Scientist: The binder covers a patch of ribonuclease H where helices rich in aromatic and charged side chains meet polar loops.

The target is: MKKVELYTDGACRGNPGPGGWGAILVYGKYRRELSGGEECTTNNRMELTAAIEGLSALKEPCEVTLTSDSRYLVDAVTLGWLDEWRRKNWRLKSHGTVKNPELWEKLAALLEVHRVGFVWVKGHDGHPENERCDQLATTEADKFKPIPAPAGETKETEGENG

The starting 67-residue minibinder is: QTLAEKAKGMSSSQIKDFLAEKVEELRKEGDAEALQELKPELLQGYDDSPEFEKAAAEVIEEMDKLQ

Backbone model:
Amino acid sequence: MKKVELYTDGACRGNPGPGGWGAILVYGKYRRELSGGEECTTNNRMELTAAIEGLSALKEPCEVTLTSDSRYLVDAVTLGWLDEWRRKNWRLKSHGTVKNPELWEKLAALLEVHRVGFVWVKGHDGHPENERCDQLATTEADKFKPIPAPAGETKETEGENG
Amino acid sequence: QTLAEKAKGMSSSQIKDFLAEKVEELRKEGDAEALQELKPELLQGYDDSPEFEKAAAEVIEEMDKLQ
């Protein structure tokens, strides 16, 4: 198997709100940056999407070291939460449901194809590839920044349209 | 009802106190399994509101320091 480094990060302006994701694949001398955005999403969804898109870009089964600053992503896989959630049909013992099950299913399928090891890093702590992924993600999120509504217009029109 | 649903309408400061009280309650009971199940619920709750996300992140950081 080829040995690949994958770095991922998600960002969101508001939660929910405009968001973006970034991913960097490294294989020997080859380096590929990936990114995308979504007008109304959450940070957790963007963290998952970065991992899904990064792994999906691989054209064959690989041995992947995936580095992320998301405890949501890393803990769910490494502590066995994802396997348990799938077994229990996305239900929590607290009578709630697991959020983002469609993204978790996509990730789980990719984890069956590739041999993926997860590494957690503290965000904004001098990790160059993590910082570049953050920049990619925030640049994508900023493409959707809404234009603020004028305060007077909102006050004057709202009273009649109800 | 989830902790995020119970926390609707609270400020981030109020949510932090609410969550910290729950952590302390479970710790005093010595229920390590319940504490393990709390973290996924907190992390998932980030999607519910910015106020919950801020408070939960601080509580999780404190939980991780004690491990």
């Amino acid at each position: 198997m080829k040995k690949v480094e994958l770095y991922t990060d998600g960002a969101c302006r508001g939660n929910p709100g405009p968001g973006g994701w970034g991913a960097i694949l490294v294989y020997g001398k080859y380096r590929r940056e990936l990114s995308g955005g979504e007008e109304c999403t959450t940070n957790n969804r963007m963290e998952l999407t970065a991992a899904i898109e990064g792994l999906s870009a691989l054209k064959e089964p690989c041995e992947v070291t995936l580095t992320s600053d998301s405890r949501y992503l890393v803990d769910a896989v490494t502590l066995g939460w994802l396997d348990e959630w799938r077994r229990k049909n996305w239900r929590l013992k607290s009578h709630g449901t697991v959020k983002n099950p469609e993204l978790w299913e996509k990730l789980a399928a990719l984890l069956e194809v590739h041999r993926v090891g997860f590494v957690w890093v503290k965000g904004h702590d001098g990790h160059p590839e993590n910082e570049r992924c953050d920049q990619l993600a925030t640049t994508e999120a900023d493409k959707f920044k809404p234009i603020p509504a004028p305060a007077g217009e909102t006050k004057e029109t709202e009273g009649e349209n109800g | 009802q989830t902790l995020a649903e119970k926390a609707k309408g609270m400020s981030s400061s109020q949510i932090k106190d609410f969550l910290a009280e729950k952590v302390e309650e479970l710790r005093k009971e010595g229920d390590a399994e319940a504490l393990q199940e709390l973290k996924p619920e907190l992390l998932q709750g980030y999607d519910d509101s910015p106020e919950f996300e801020k408070a939960a992140a601080e509580v999780i950081e404190e939980m991780d320091k004690l491990q």

Colleague: Its third helix makes most of the contacts, helped by the fourth. All structures and outcomes here are unverified predictions, computed rather than measured. Each variant is compared with the template, the best design so far.

Scientist: With Q36K/L43F/E58K, would the binder hold the target more firmly?

Colleague: No, far less firmly, the prediction says. In helix 3, L43 lies against the target's R71, Y72 and W81, while positions 36 and 58 have no steady partner. The variant has no reliable pose, so contacts cannot explain the loss.

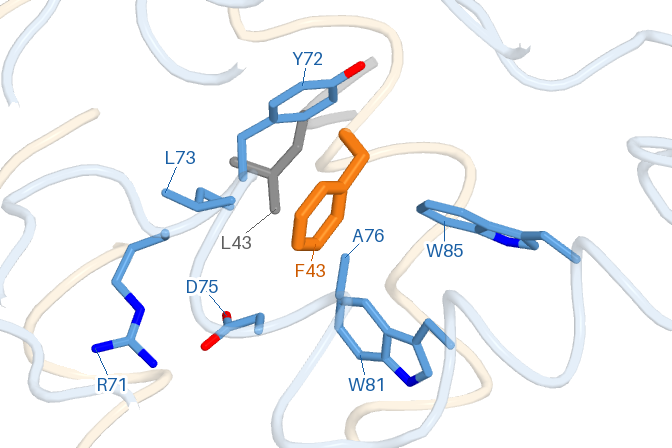
L43F near the target's R71, Y72 and W81, with the old side chain gray, the new one orange and target residues blue. Each close-up shows one of several predicted models, with close polar atoms joined by dashes; some don't hold up in repeat predictions, and the text doesn't count them.

Scientist: Would I regret ordering E37I/Q44L/D64E?

Colleague: Probably; predicted binding is much worse, again with no trustworthy pose. In the template, E37 touches the target's K93, Q44 hydrogen-bonds to its K99 backbone, and D64 pairs with its R71. Leucine's side chain cannot make that hydrogen bond, which may matter.

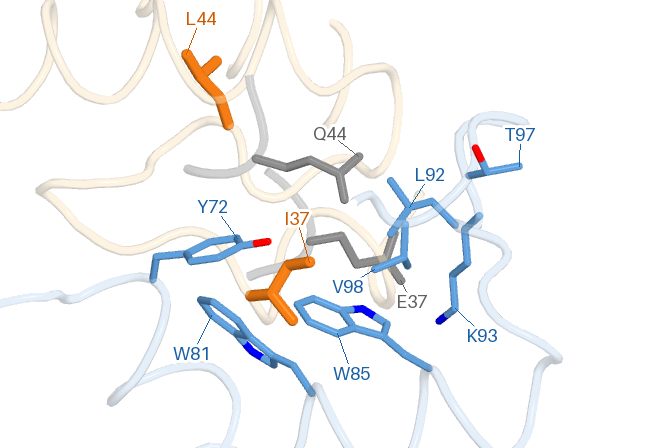
Q44L and E37I laid onto the earlier design's pose, near the target's L92, K93 and V98.

Scientist: Would Q36K/P40V make the complex more or less stable?

Colleague: Far more stable, as modelled, and this becomes the template. K36 rests on the target's W81 and forms a salt bridge with its E84, where glutamine had no steady contact. P40 touched only the target's W81; valine also reaches W85 and L92. A better-filled hydrophobic patch and the new charge pair may both contribute.

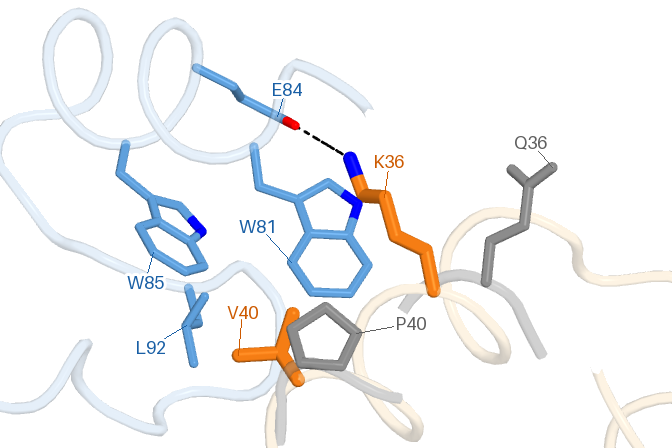
P40V and Q36K with the target's W81, E84, W85 and L92.

Scientist: Does Q44N/Y46K/I60L weaken or strengthen the grip?

Colleague: It is predicted to weaken it greatly. The template's Q44 hydrogen-bonds to the target's backbone at T97 and K99, Y46 uses its own backbone to bond to the target's N15, and I60 grazes the target's R71. No dependable pose shows what replaces them.

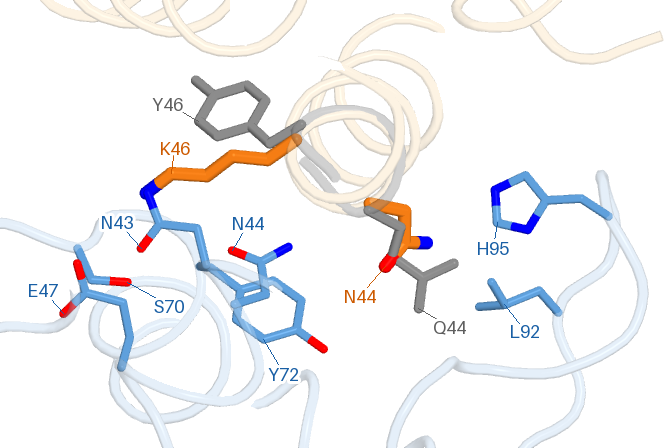
Q44N and Y46K with the target's N43, N44 and Y72.

Scientist: Does E37L/D47N impair binding?

Colleague: Yes, in the prediction. E37 hydrogen-bonds to the target's loop at K93 and S94, which leucine merely brushes. N47 stays against the target's T42 and N44 but loses aspartate's hydrogen bonds to them. Either loss could be responsible.

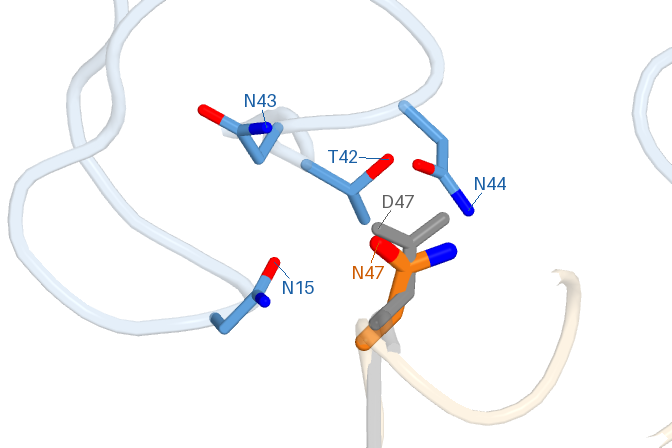
D47N with the target's N15, T42, N43 and N44.

Scientist: Would the binder hold on more firmly with E37D/I60L?

Colleague: No, it is expected to hold about as firmly, so the template stays. The shorter D37 loses the target's S94 but keeps L92 and the bond to the K93 backbone. L60, like isoleucine, hardly reaches the target's R71. Elsewhere, the binder's E33 gains a salt bridge to K88 while its K39 loses one to D75.

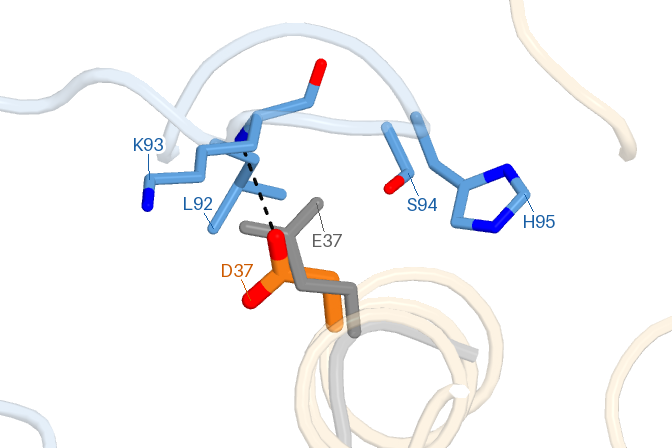
E37D with the target's L92, K93 and S94.

Scientist: Is E37I/D47E/D64S an order I'd regret?

Colleague: Probably; computed binding falls sharply. I37 touches the target's K93 without hydrogen bonds, the longer E47 keeps the target's T42 but loses N44, and S64 gives up the salt bridge to R71. Keeping the charge at 47 does not preserve its contacts.

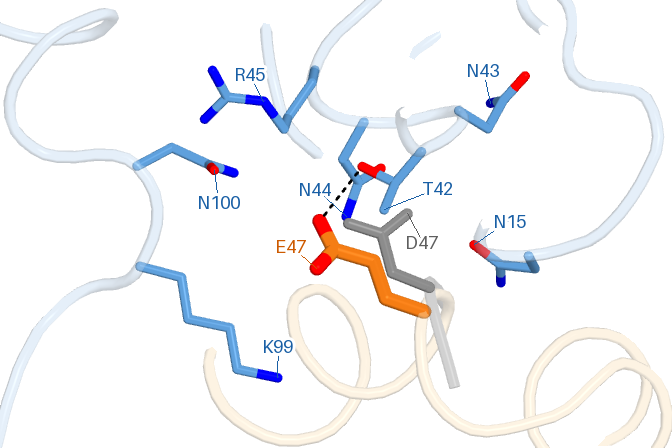
D47E with the target's T42, N43 and N44.

Scientist: What about the stability of the complex with E37Q/Q44M/D48G?

Colleague: It is predicted to be much lower. M44 nestles against the target's Y72, W85 and V98 but forfeits glutamine's bonds to the target backbone. Q37 loses its hydrogen bonds too, and G48 cannot keep the salt bridge to the target's K99. The added packing apparently doesn't repay these losses.

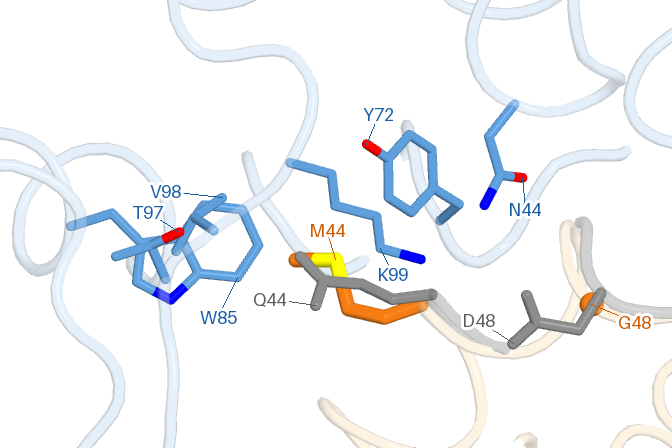
Q44M and D48G with the target's Y72, W85, V98 and K99.

Scientist: Could you tell me whether E37D/L43F/Y46M weakens or strengthens the grip?

Colleague: It strengthens the modelled grip, and this is the new template. F43 keeps leucine's contacts with the target's N44, R71, Y72 and W81, and its ring may suit those aromatic neighbors. D37 still bonds to the target's K93 backbone, while M46 loses the bond to N15. The binder's D47 now bonds to N15, E41 bonds to S94, and E33 pairs with K88, though K39 loses the target's D75. No replacement earns the credit alone.

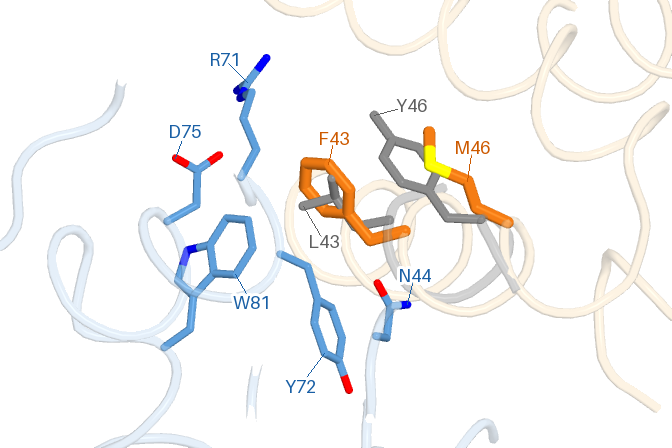
L43F and Y46M with the target's R71, Y72 and W81.

Scientist: Is binding impaired by D37E/Q44L?

Colleague: Yes, severely, according to the prediction, which finds no reliable pose. Glutamate at 37 served in earlier templates, so suspicion falls on Q44L, which removes the amide that bonds to the target's T97 and K99 backbone.

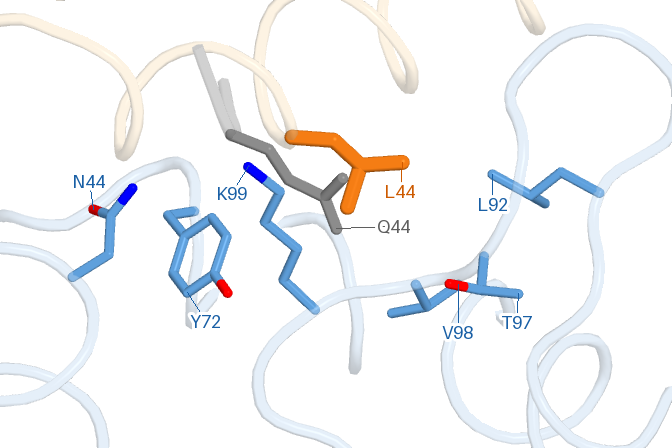
Q44L with the target's T97, V98 and K99.

Scientist: Would E33Q/K39R/F43W give a firmer hold?

Colleague: No, the predicted hold is far looser. Q33 loses the salt bridge to the target's K88. R39 still lies on the target's W81, and W43 keeps phenylalanine's partners, so the contacts explain little of so large a drop.

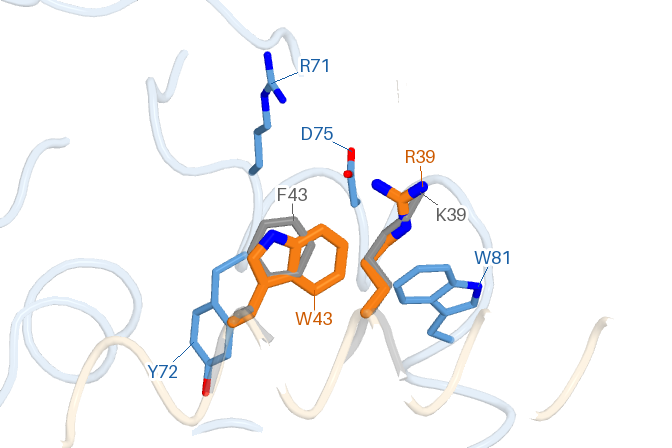
F43W and K39R with the target's R71, Y72, D75 and W81.

Scientist: Would I be sorry to order D47G/D64A?

Colleague: Probably; binding is expected to be much worse. Glycine abandons D47's hydrogen bonds to the target's N15, T42 and N44, and may loosen the helix. A64 cannot pair with the target's R71, and the binder's D48 also loses its bridge to K99.

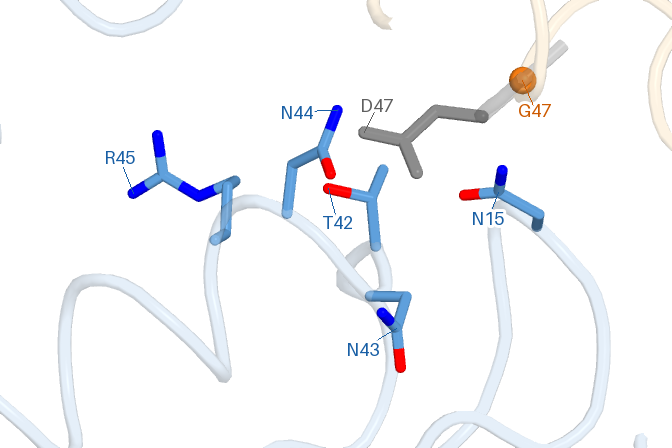
D47G with the target's N15, T42 and N44.

Scientist: With D31E/D47A/D64W, is the complex more or less stable?

Colleague: Less stable, as computed. E31, in a binder loop, loses aspartate's salt bridge to the target's K93, and A47 only touches the target's N15. W64 trades a salt bridge for packing on the target's R71 and W120. That packing, or alanine's preference for helices, might explain why this drop is milder than the previous one.

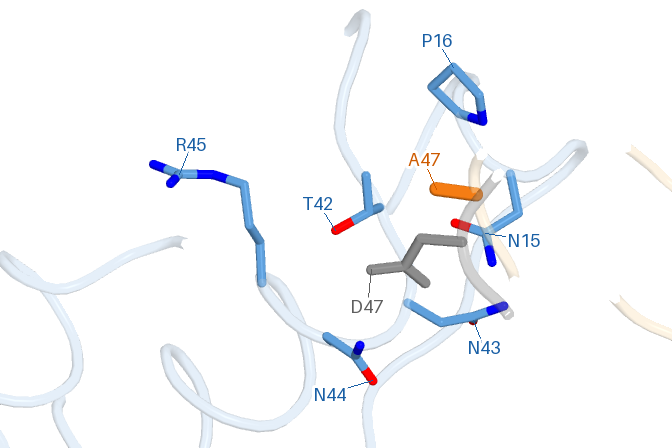
D47A with the target's N15, T42 and N44.

Scientist: Which way does E33H/F43W move the grip?

Colleague: Neither way; the predicted grip is essentially unchanged, and the template stays. H33 loses the target's K88 but hydrogen-bonds to its E84, where glutamate faced a like charge. W43 keeps the target's N44, R71 and Y72 but loses W81. Tryptophan thus seems tolerable here, pointing to E33Q or K39R in the earlier loss.

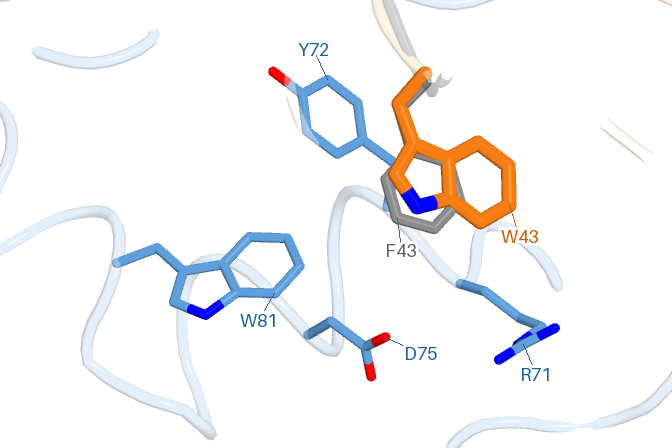
F43W with the target's R71, Y72 and W81.

Scientist: Does D37M/Q44N harm binding?

Colleague: Yes, predicted binding suffers badly. M37 touches the target's L92 but cannot keep the bond to the K93 backbone. The binder's new asparagine still bonds to the target's T97 and K99, yet loses V98. The binder's E33 and E41 also lose their links to K88 and S94, so the fit along this loop may be disturbed.

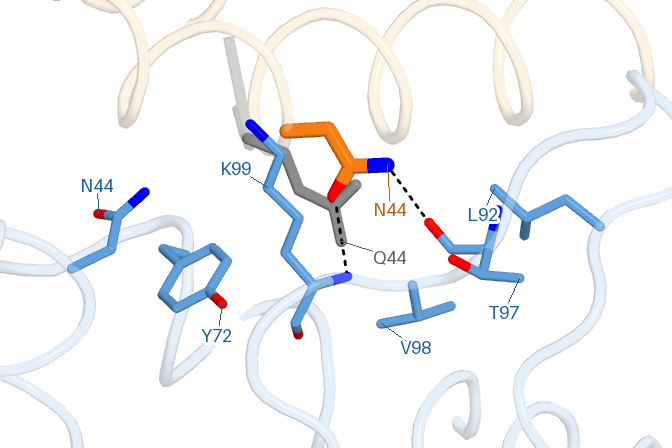
Q44N with the target's T97, V98 and K99.

Scientist: If the binder carried D31S/V40F, would it hold on more firmly?

Colleague: No, less firmly, by prediction. F40 adds the target's Y72, V98 and W104 to valine's partners, while S31 swaps the salt bridge to K93 for a hydrogen bond. The ring may crowd the patch, or the lost charge may outweigh the extra packing.

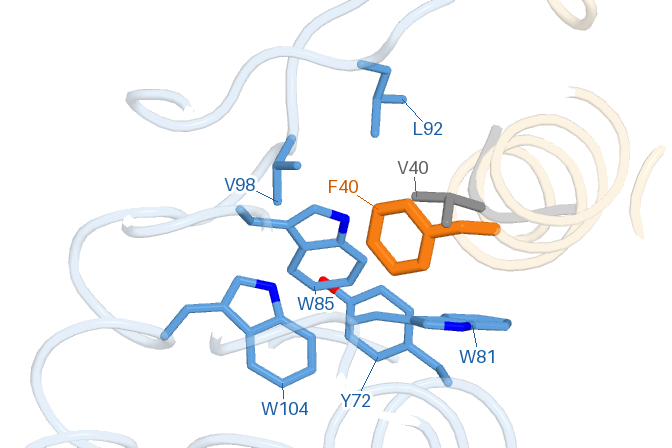
V40F with the target's Y72, W81, W85, L92, V98 and W104.

Scientist: Would ordering D31W/K39Q be a mistake?

Colleague: Probably; modelled binding is far worse. W31 has no steady contact, so the bridge to the target's K93 goes, as does the one from the binder's E33 to K88. Q39 still rests on the target's W81 and removes a like charge near R71, so the lost bridges are the likelier cause.

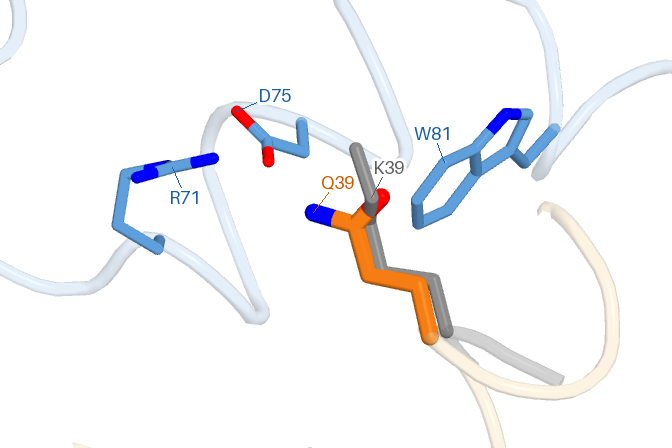
K39Q with the target's R71, D75 and W81.

Scientist: Which design comes out best overall?

Colleague: The one carrying Q36K/E37D/P40V/L43F/Y46M, predicted to bind far better than the start, with a confidently modelled interface.

Its sequence is: QTLAEKAKGMSSSQIKDFLAEKVEELRKEGDAEALKDLKVELFQGMDDSPEFEKAAAEVIEEMDKLQ

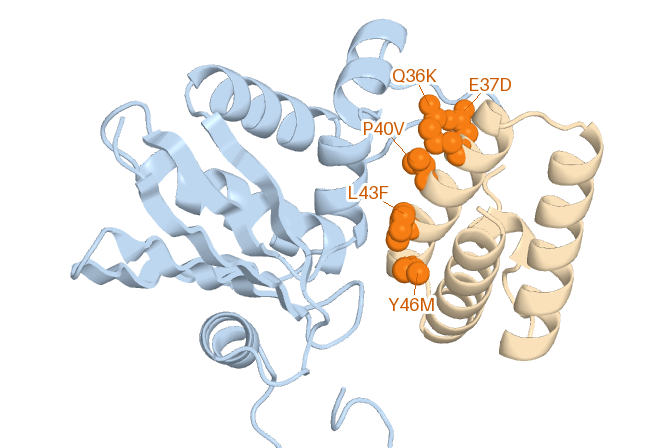
The final complex, with the target pale blue, the binder pale orange and side chains that differ from the start as orange spheres.

Scientist: So what does this target want from a binder?

Colleague: The predictions favor a hydrophobic center ringed by polar contacts, though the replacements come in groups, so each preference is an inference. At the center, they favor valine at binder position 40 against the target's W81, W85 and L92, and a large hydrophobic residue such as phenylalanine at 43 against R71 and Y72.

Around it, they favor glutamine at 44 for the target's T97 and K99 backbone, aspartate at 47 for N15, T42 and N44, and either acid at 37 for the K93 backbone. The binder's K36 complements the target's E84, and its D31, E33, D48 and D64 pair with K93, K88, K99 and R71, respectively, although histidine seems tolerated at 33.

Avoid trading these polar contacts for hydrophobic bulk, or replacing Q44 or D47 even with close relatives: every such variant is predicted to bind worse.